# Side-chain choices for a minibinder against a HicB-like antitoxin

The surface this binder covers combines one face of a helix, a stretch of β-sheet and the neighboring loops, with acidic side chains scattered around hydrophobic ones. It belongs to a bacterial HicB-like antitoxin domain-containing protein, and the minibinder has 93 residues.

Target sequence: MKFKAVIRKGEDFGYVAEVPSLPGCVSQGDSIRKAIANIKEAIGLYIEDMKPEEIKKAADSKTELYEIAV

Starting binder: MVRVLSVDVERDEDSGAIILTLRIRGRDVRTGEDFDAEFTARYSPARGRWAIIKVNLVRDGEIVKPLDLARISRRDYEEVRRIIRDTIERALQ

The two are predicted to dock like this:
């Protein structure tokens, strides 16, 4: 079971990760690897109180990234 | 510098899980402006650990959207984590 995550460089330093299909699920890490590890742990605890159908819906997210020229 | 606005601790008697809701006032690292945020942390007895699972921006006492964690300094984020850790540890004793 996999979740889509967005990882960005932080304003101060480090990296910020978020999971769009889990509202408010965000993490920070000093490196991309640490941010991934932290968001993975956050996801695991976030979903512990969710019903199986809710978890599946969040993991089966149809979120896409597009480049939009302006 | 982080200012604590409120702390709420709920314990699930069946599982032993702890849900900690912490509201703080922080200062945006880029703009210097104050913002309020709500951190939700969960302690999982099954895993033997805790994590911050939600962070949301608060305006007028209400959650409005996920907080962009890039707005909080490393120093302030570590202070929030320390507050959460200490609160969970006291609740487990």
């Amino acid at each position: 079971m996999k979740f889509k995550a967005v990882i960005r460089k932080g304003e101060d330093f480090g990296y910020v990760a978020e999971v769009p299909s889990l509202p408010g699920c965000v993490s920070q890490g000093d490196s991309i690897r640490k941010a991934i590890a932290n968001i993975k742990e956050a996801i695991g605890l976030y979903i512990e109180d969710m019903k199986p159908e809710e978890i599946k819906k969040a993991a089966d997210s149809k979120t896409e990234l597009y480049e939009i020229a302006v | 510098m982080v200012r604590v606005l409120s702390v709420d601790v709920e314990r699930d008697e069946d599982s032993g899980a702890i849900i900690l809701t912490l509201r703080i006032r922080g200062r945006d690292v880029r703009t210097g402006e104050d913002f309020d945020a709500e951190f939700t942390a969960r302690y999982s007895p099954a895993r033997g650990r805790w994590a911050i699972i939600k962070v949301n921006l608060v305006r007028d006492g209400e959650i409005v959207k996920p907080l962009d964690l890039a707005r909080i300094s490393r120093r302030d984020y570590e202070e929030v984590r320390r507050i959460i850790r200490d609160t969970i540890e006291r609740a487990l004793q």

Every structure and every change in binding below is a computational prediction, and none is confirmed by measurement.

At the start, the binder's third and fourth strands lie against the target helix around Glu41, Leu45, Glu48 and Asp49. A binder loop covers the target's Val16 and Val26, and the binder's helix reaches target Phe13 and Gln28. Substitutions are always in the binder, and each variant is compared with its parent, the best design up to that point.

## R47E/L69F

Both positions sit in binder loops. Arg47 rests on the target's Gly44 and Leu45 and forms a salt bridge with its Glu48, while Leu69 covers target Val16, Val26 and Ser27. With R47E/L69F, the binder is predicted to bind much less avidly.

Glu47 puts a negative charge beside Glu48, and Phe69 keeps the valines but loses Ser27. Repulsion is a plausible cause, though the two effects cannot be separated. The starting design remains the parent.

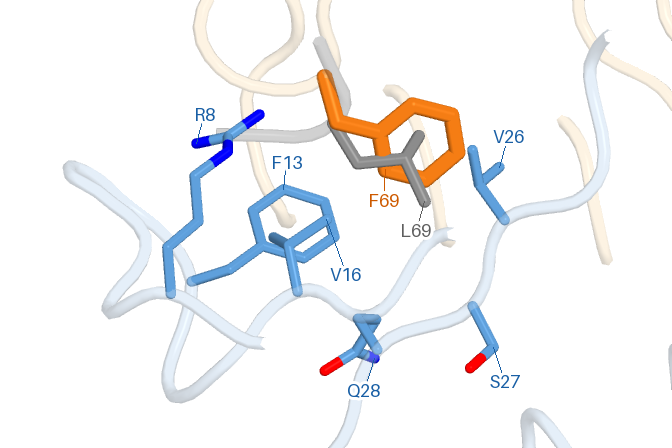
L69F near target Val16, Val26 and Ser27, with the old side chain gray, the new one orange and target residues blue. Only one of the repeated predictions is pictured each time, with dashes for its possible hydrogen bonds; only those that persist from model to model count as bonds in the text.

## S44E

Ser44, on the binder's third strand, touches target Leu45 and hydrogen-bonds to Glu48. There is reason to expect that S44E makes binding far weaker.

Glu44 still reaches Leu45, but a like charge replaces the hydrogen bond, and the binder's Arg42 loses its own salt bridge to Glu48. This single substitution suggests that an acid fits poorly here, and it is dropped.

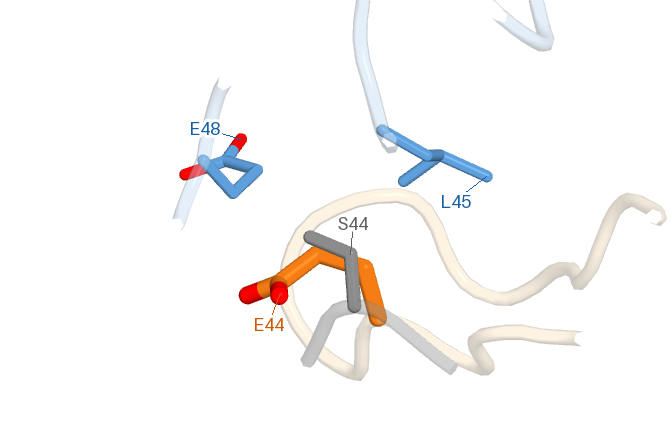
S44E beside target Leu45 and Glu48.

## R74V

Arg74, in the binder's helix, lies against target Phe13, pairs with Asp30 and makes a backbone hydrogen bond to the target's Asp12. In predicted binding, R74V against the parent comes out in the parent's favor.

Valine preserves the backbone bond but loses Phe13 and Asp30. Arginine probably does two jobs, packing with its long stem and pairing with its charged tip, so it stays.

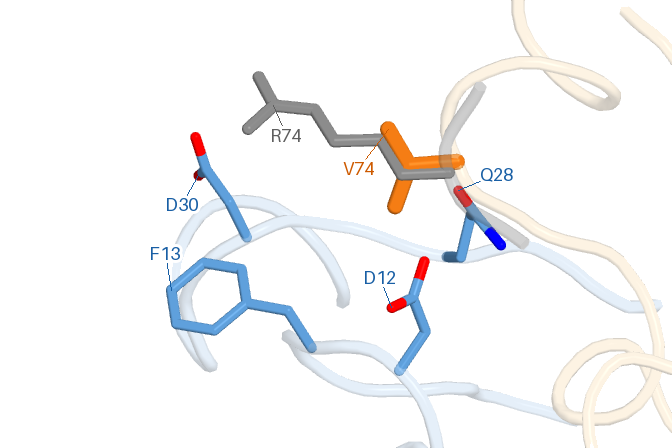
R74V with target Asp12, Phe13, Gln28 and Asp30.

## V7L/D12R

The binder's Val7 and Asp12 lie on its first strand, and neither has a steady target contact. With V7L/D12R, the binder is expected to bind more avidly.

Arg12 forms a salt bridge with target Asp49, while Leu7 stays out of the interface. Trading an acid for a base near the acidic helix is the likeliest explanation, although neither substitution is tested alone. This variant becomes the parent.

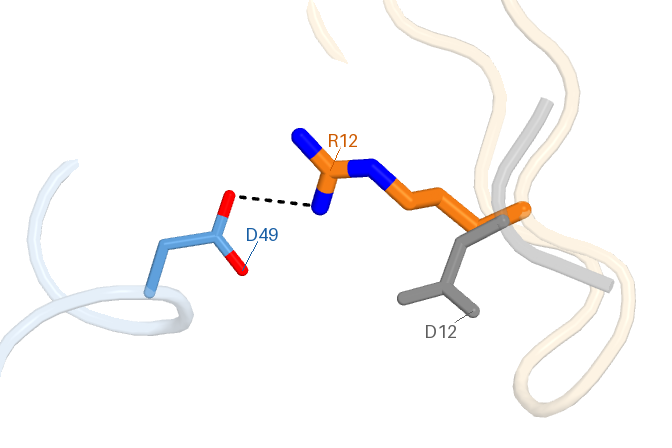
D12R and target Asp49.

## L69M/Y77N

Leu69 covers target Val16, Val26 and Ser27, and Tyr77 in the binder's helix leans on target Gln28. We can expect L69M/Y77N to leave binding about where it is.

Met69 holds both valines but not Ser27, and Asn77 hydrogen-bonds to Gln28. Each seems an adequate substitute, unless a gain at one masks a loss at the other. The parent is unchanged.

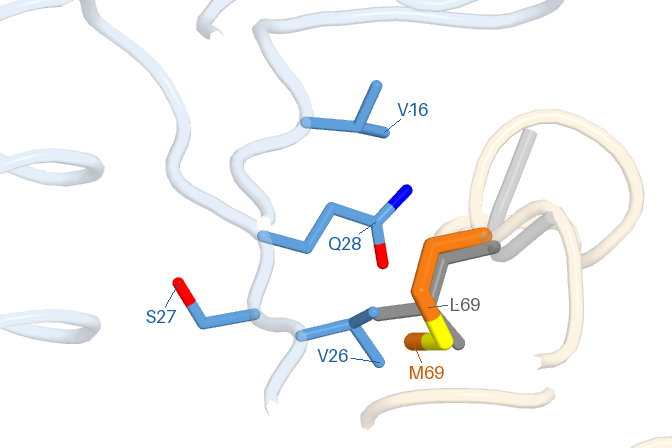
L69M over target Val16, Val26, Ser27 and Gln28.

## R47S/R49E/W50F

Arg47 pairs with target Glu48. On the binder's fourth strand, Arg49 both packs and pairs with target Glu41, while Trp50 only grazes Glu41 and Leu45. Set against R47S/R49E/W50F, the parent has a large predicted advantage.

The variant has no reliable modelled position on the target, so its contacts cannot be read. Removing two arginines and adding an acid opposite an acidic helix could explain that, but this is inference from the parent's structure. None of the three is kept.

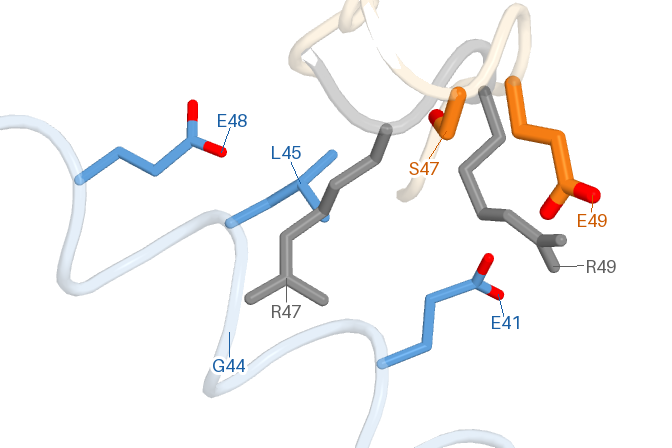
R47S and R49E, with the variant laid onto the parent's pose, near target Glu41, Gly44, Leu45 and Glu48.

## R42T/L69M

Arg42, on the third strand, lies across target Leu45 and forms salt bridges with Glu48 and Asp49. Leu69 covers the target's valine patch. With R42T/L69M, the binder is predicted to hold on far less tightly.

Thr42 hardly reaches Leu45 and pairs with neither acid, while Met69 keeps both valines. Since methionine appears tolerated in L69M/Y77N, suspicion falls mainly on the lost arginine. The parent stands.

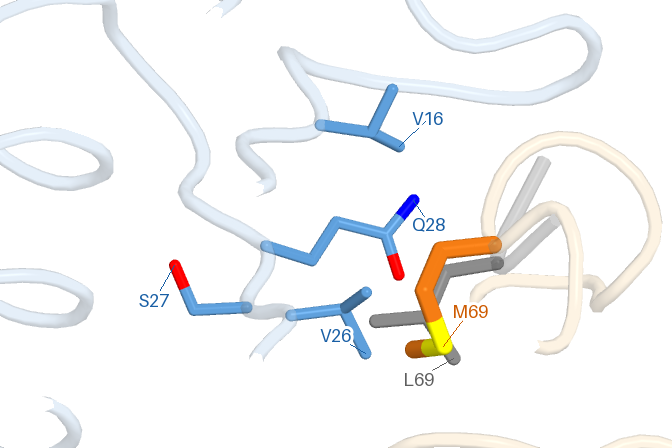
L69M against target Val16, Val26, Ser27 and Gln28.

## N56F

Asn56, on the fourth strand, just brushes target Gly24. There is reason to expect that N56F strengthens binding.

Phe56 settles against target Pro23 and Gly24. A proline ring and an exposed glycine backbone make a good seat for a flat aromatic side chain, which probably explains the gain. The substitution acts alone here, and it is carried forward.

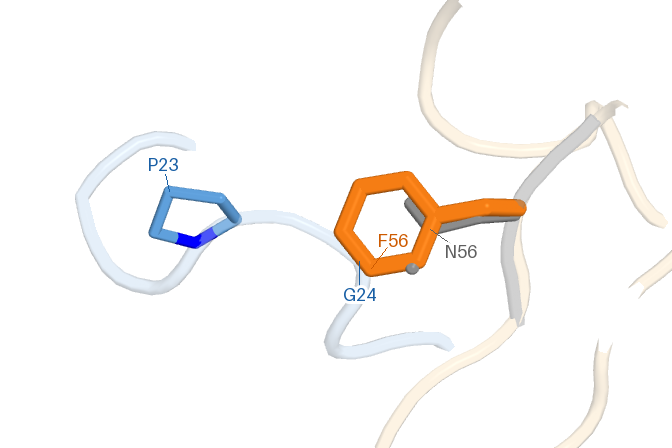
N56F beside target Pro23 and Gly24.

## R42K/L69E

Arg42 spans the target's Leu45, Glu48 and Asp49, and Leu69 sits on its Val16, Val26 and Ser27. Comparing R42K/L69E with the parent, predicted binding strongly favors the parent.

Lys42 retains both salt bridges and adds a hydrogen bond to the Leu45 backbone, whereas Glu69 holds only Val26. A charge on a hydrophobic patch is the more visible problem, but lysine may have a cost too. Both are discarded.

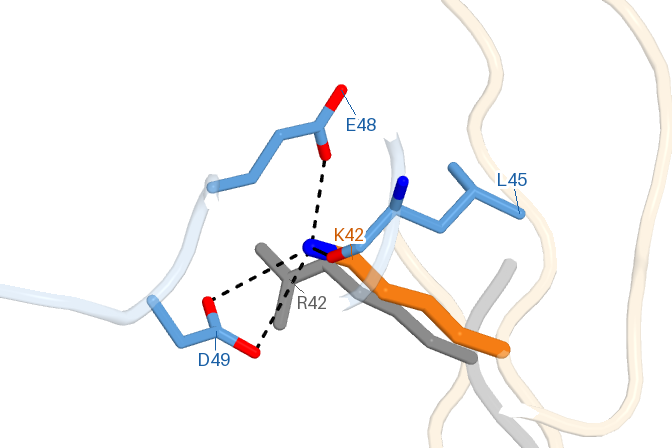
R42K with target Leu45, Glu48 and Asp49.

## W50R/I72F

Trp50 skims target Glu41 and Leu45, and Ile72, in a binder loop, has no steady target contact. With W50R/I72F, the binder is predicted to lose a great deal of affinity.

Both new side chains meet the target only marginally. Elsewhere, binder Arg12 loses its salt bridge to Asp49 while the loop gains contacts with target Glu11. These shifts do not clearly explain so large a drop, and disturbed packing within the binder is only a guess. The parent is retained.

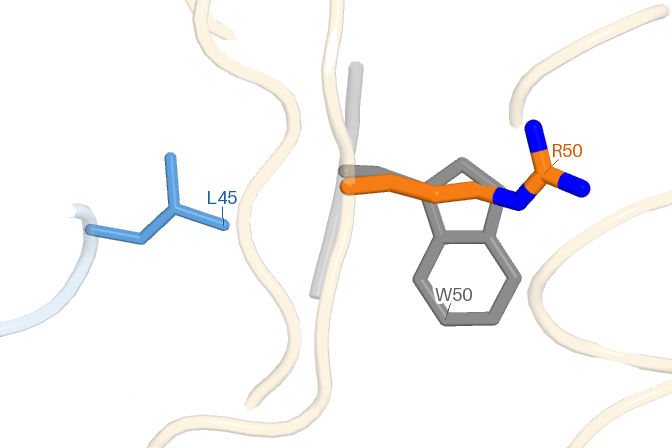
W50R near target Leu45.

## R47E/A70Y

Arg47 pairs with target Glu48, while Ala70, in a binder loop, now only lightly touches target Arg8, Gly10, Glu11 and Val16. R47E/A70Y can be expected to weaken binding.

Tyr70 lies along target Arg8, Lys9 and Gly10 and hydrogen-bonds to the Lys9 backbone, but Glu47 gives up the salt bridge and nearly leaves the helix. Any benefit from tyrosine is apparently outweighed, consistent with the earlier variants that remove Arg47. Neither is kept.

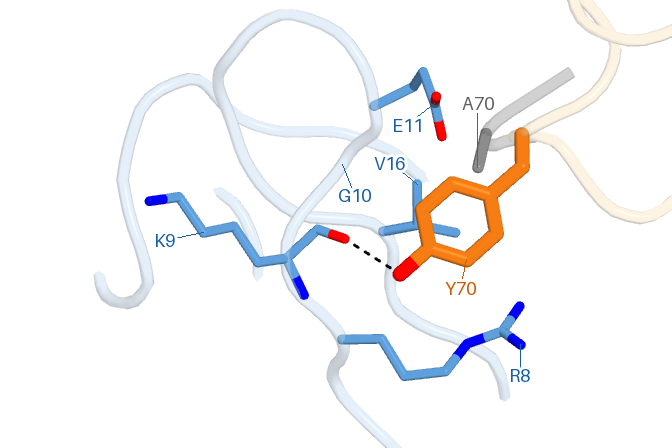
A70Y along target Arg8, Lys9, Gly10, Glu11 and Val16.

## L20V

Leu20, on the binder's second strand, makes no lasting contact with the target. For predicted binding, L20V and the parent tie.

Val20 also stays clear of the target, and the slightly smaller hydrophobic side chain seems to be accommodated. The parent keeps its leucine.

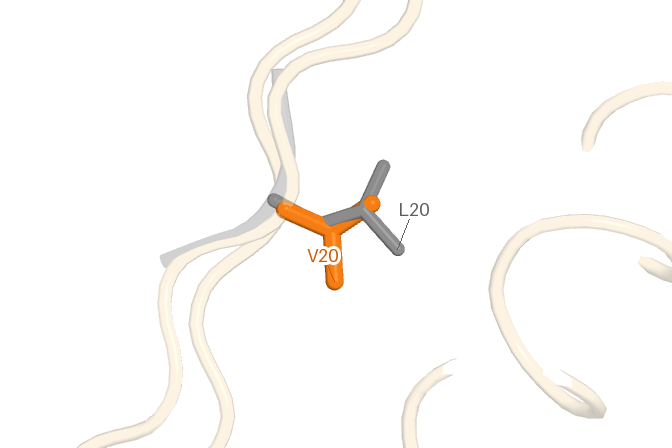
L20V, with no target residue close enough to draw.

## W50Y/L67F/E78D

Trp50 grazes target Glu41 and Leu45, Leu67 in a binder loop grazes Val26, and Glu78 in the binder's helix has no steady contact. With W50Y/L67F/E78D, the binder is predicted to bind more tightly.

The new side chains engage no more than the old ones, so their contacts do not explain the gain. However, binder Ala70 now meets target Gly10 and forms a backbone hydrogen bond with Glu11, and binder Val29 reaches target Asp12. A subtle reseating is possible, though W50R/I72F gains the same hydrogen bond and fares poorly. All three pass into the new parent.

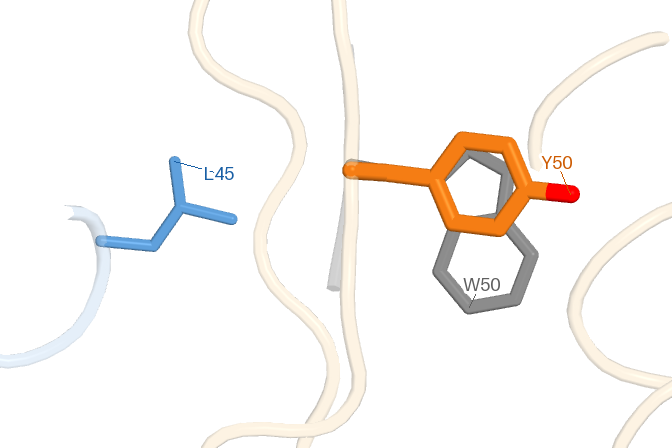
W50Y near target Leu45.

## I19T

Ile19, on the second strand, has no steady contact with the target. There is reason to expect that I19T makes binding neither stronger nor weaker.

Thr19 makes no contact either. The salt bridges from binder Arg12 to Asp49 and from Arg42 to Glu48 disappear without apparent cost, a warning against leaning too hard on any one modelled contact. The parent is unchanged.

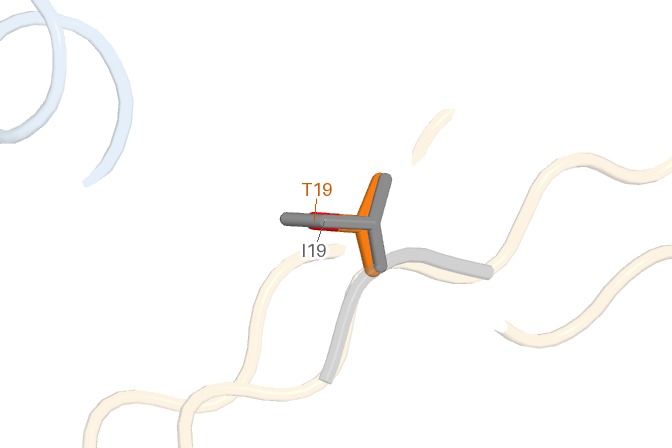
I19T, with no target residue near enough to show.

## S44G/L69F/Y77F

Ser44 hydrogen-bonds to target Glu48, Leu69 covers Val16, Val26 and Ser27, and Tyr77 now rests on both Phe13 and Gln28. Between S44G/L69F/Y77F and the parent, the predicted advantage goes to the parent by a wide margin.

Both phenylalanines preserve the old contacts, but Gly44 loses the hydrogen bond, and binder Arg12 lets go of Asp49. Glycine may also loosen the strand. Still, both variants containing Phe69 do badly, so its bulk cannot be cleared of blame. The variant is dropped.

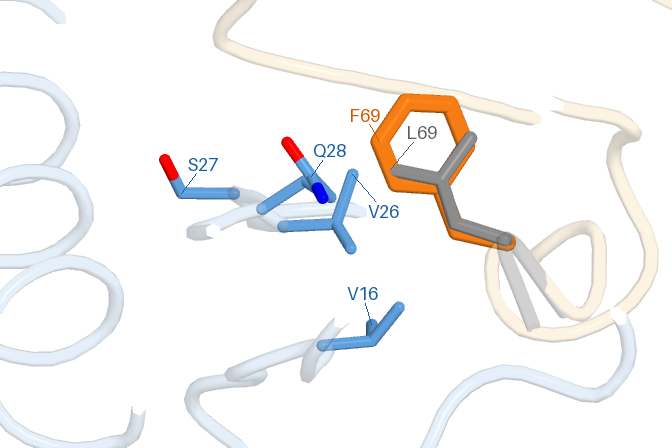
L69F over target Val16, Val26 and Ser27.

## L69E/R71K

Leu69 sits on the target's valine patch, and Arg71 in the same loop barely reaches target Glu11. With L69E/R71K, the binder is expected to bind less avidly.

Glu69 touches both valines but loses Ser27, and Lys71 makes no steady contact. As in R42K/L69E, the cost of stripping water from a carboxylate against hydrophobic side chains is a likely contributor. The parent stays.

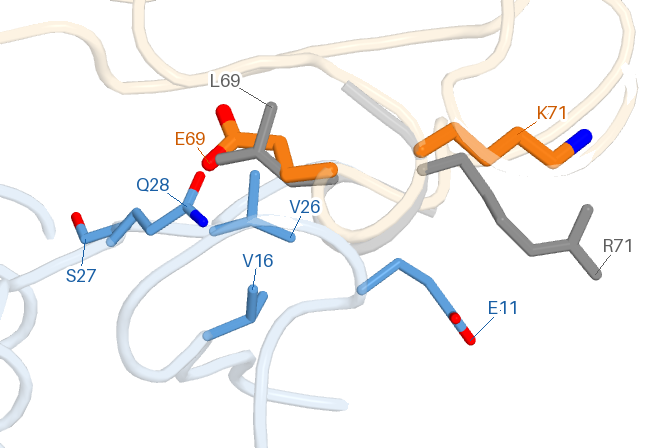
L69E and R71K near target Glu11, Val16, Val26, Ser27 and Gln28.

## What this target wants from a binder

The best design is V7L/D12R/W50Y/N56F/L67F/E78D. It is predicted to bind far better than the starting design, with a confidently modelled interface.

Final binder: MVRVLSLDVERREDSGAIILTLRIRGRDVRTGEDFDAEFTARYSPARGRYAIIKVFLVRDGEIVKPFDLARISRRDYDEVRRIIRDTIERALQ

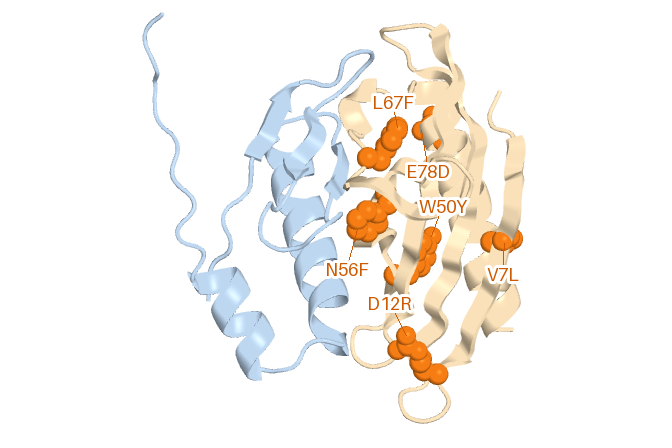
The whole final complex, with the target pale blue, the binder pale orange and side chains that differ from the start as orange spheres.

The predictions favor positive charge facing the target's Glu41, Glu48 and Asp49, supplied by binder Arg42, Arg47, Arg49 and probably Arg12, with Ser44 as a small hydrogen-bond donor. Binder Arg74 serves both target Phe13 and Asp30.

On the nonpolar surfaces, they favor an aromatic ring at binder position 56 against target Pro23 and Gly24, and leucine or perhaps methionine at 69 over Val16 and Val26. Binder Ile53 on target Leu45 and Tyr46, and the backbone hydrogen bond from binder Val55 to Gly24, persist in the final model but are never varied. Tyr50, Phe67 and Asp78 are supported only as a set.

The predictions argue against an acid at binder position 44 and against valine in place of Arg74. With less certainty, since these changes always come with others, they also disfavor acids at 47, 49 or 69, a short side chain at 42, glycine at 44 and phenylalanine at 69.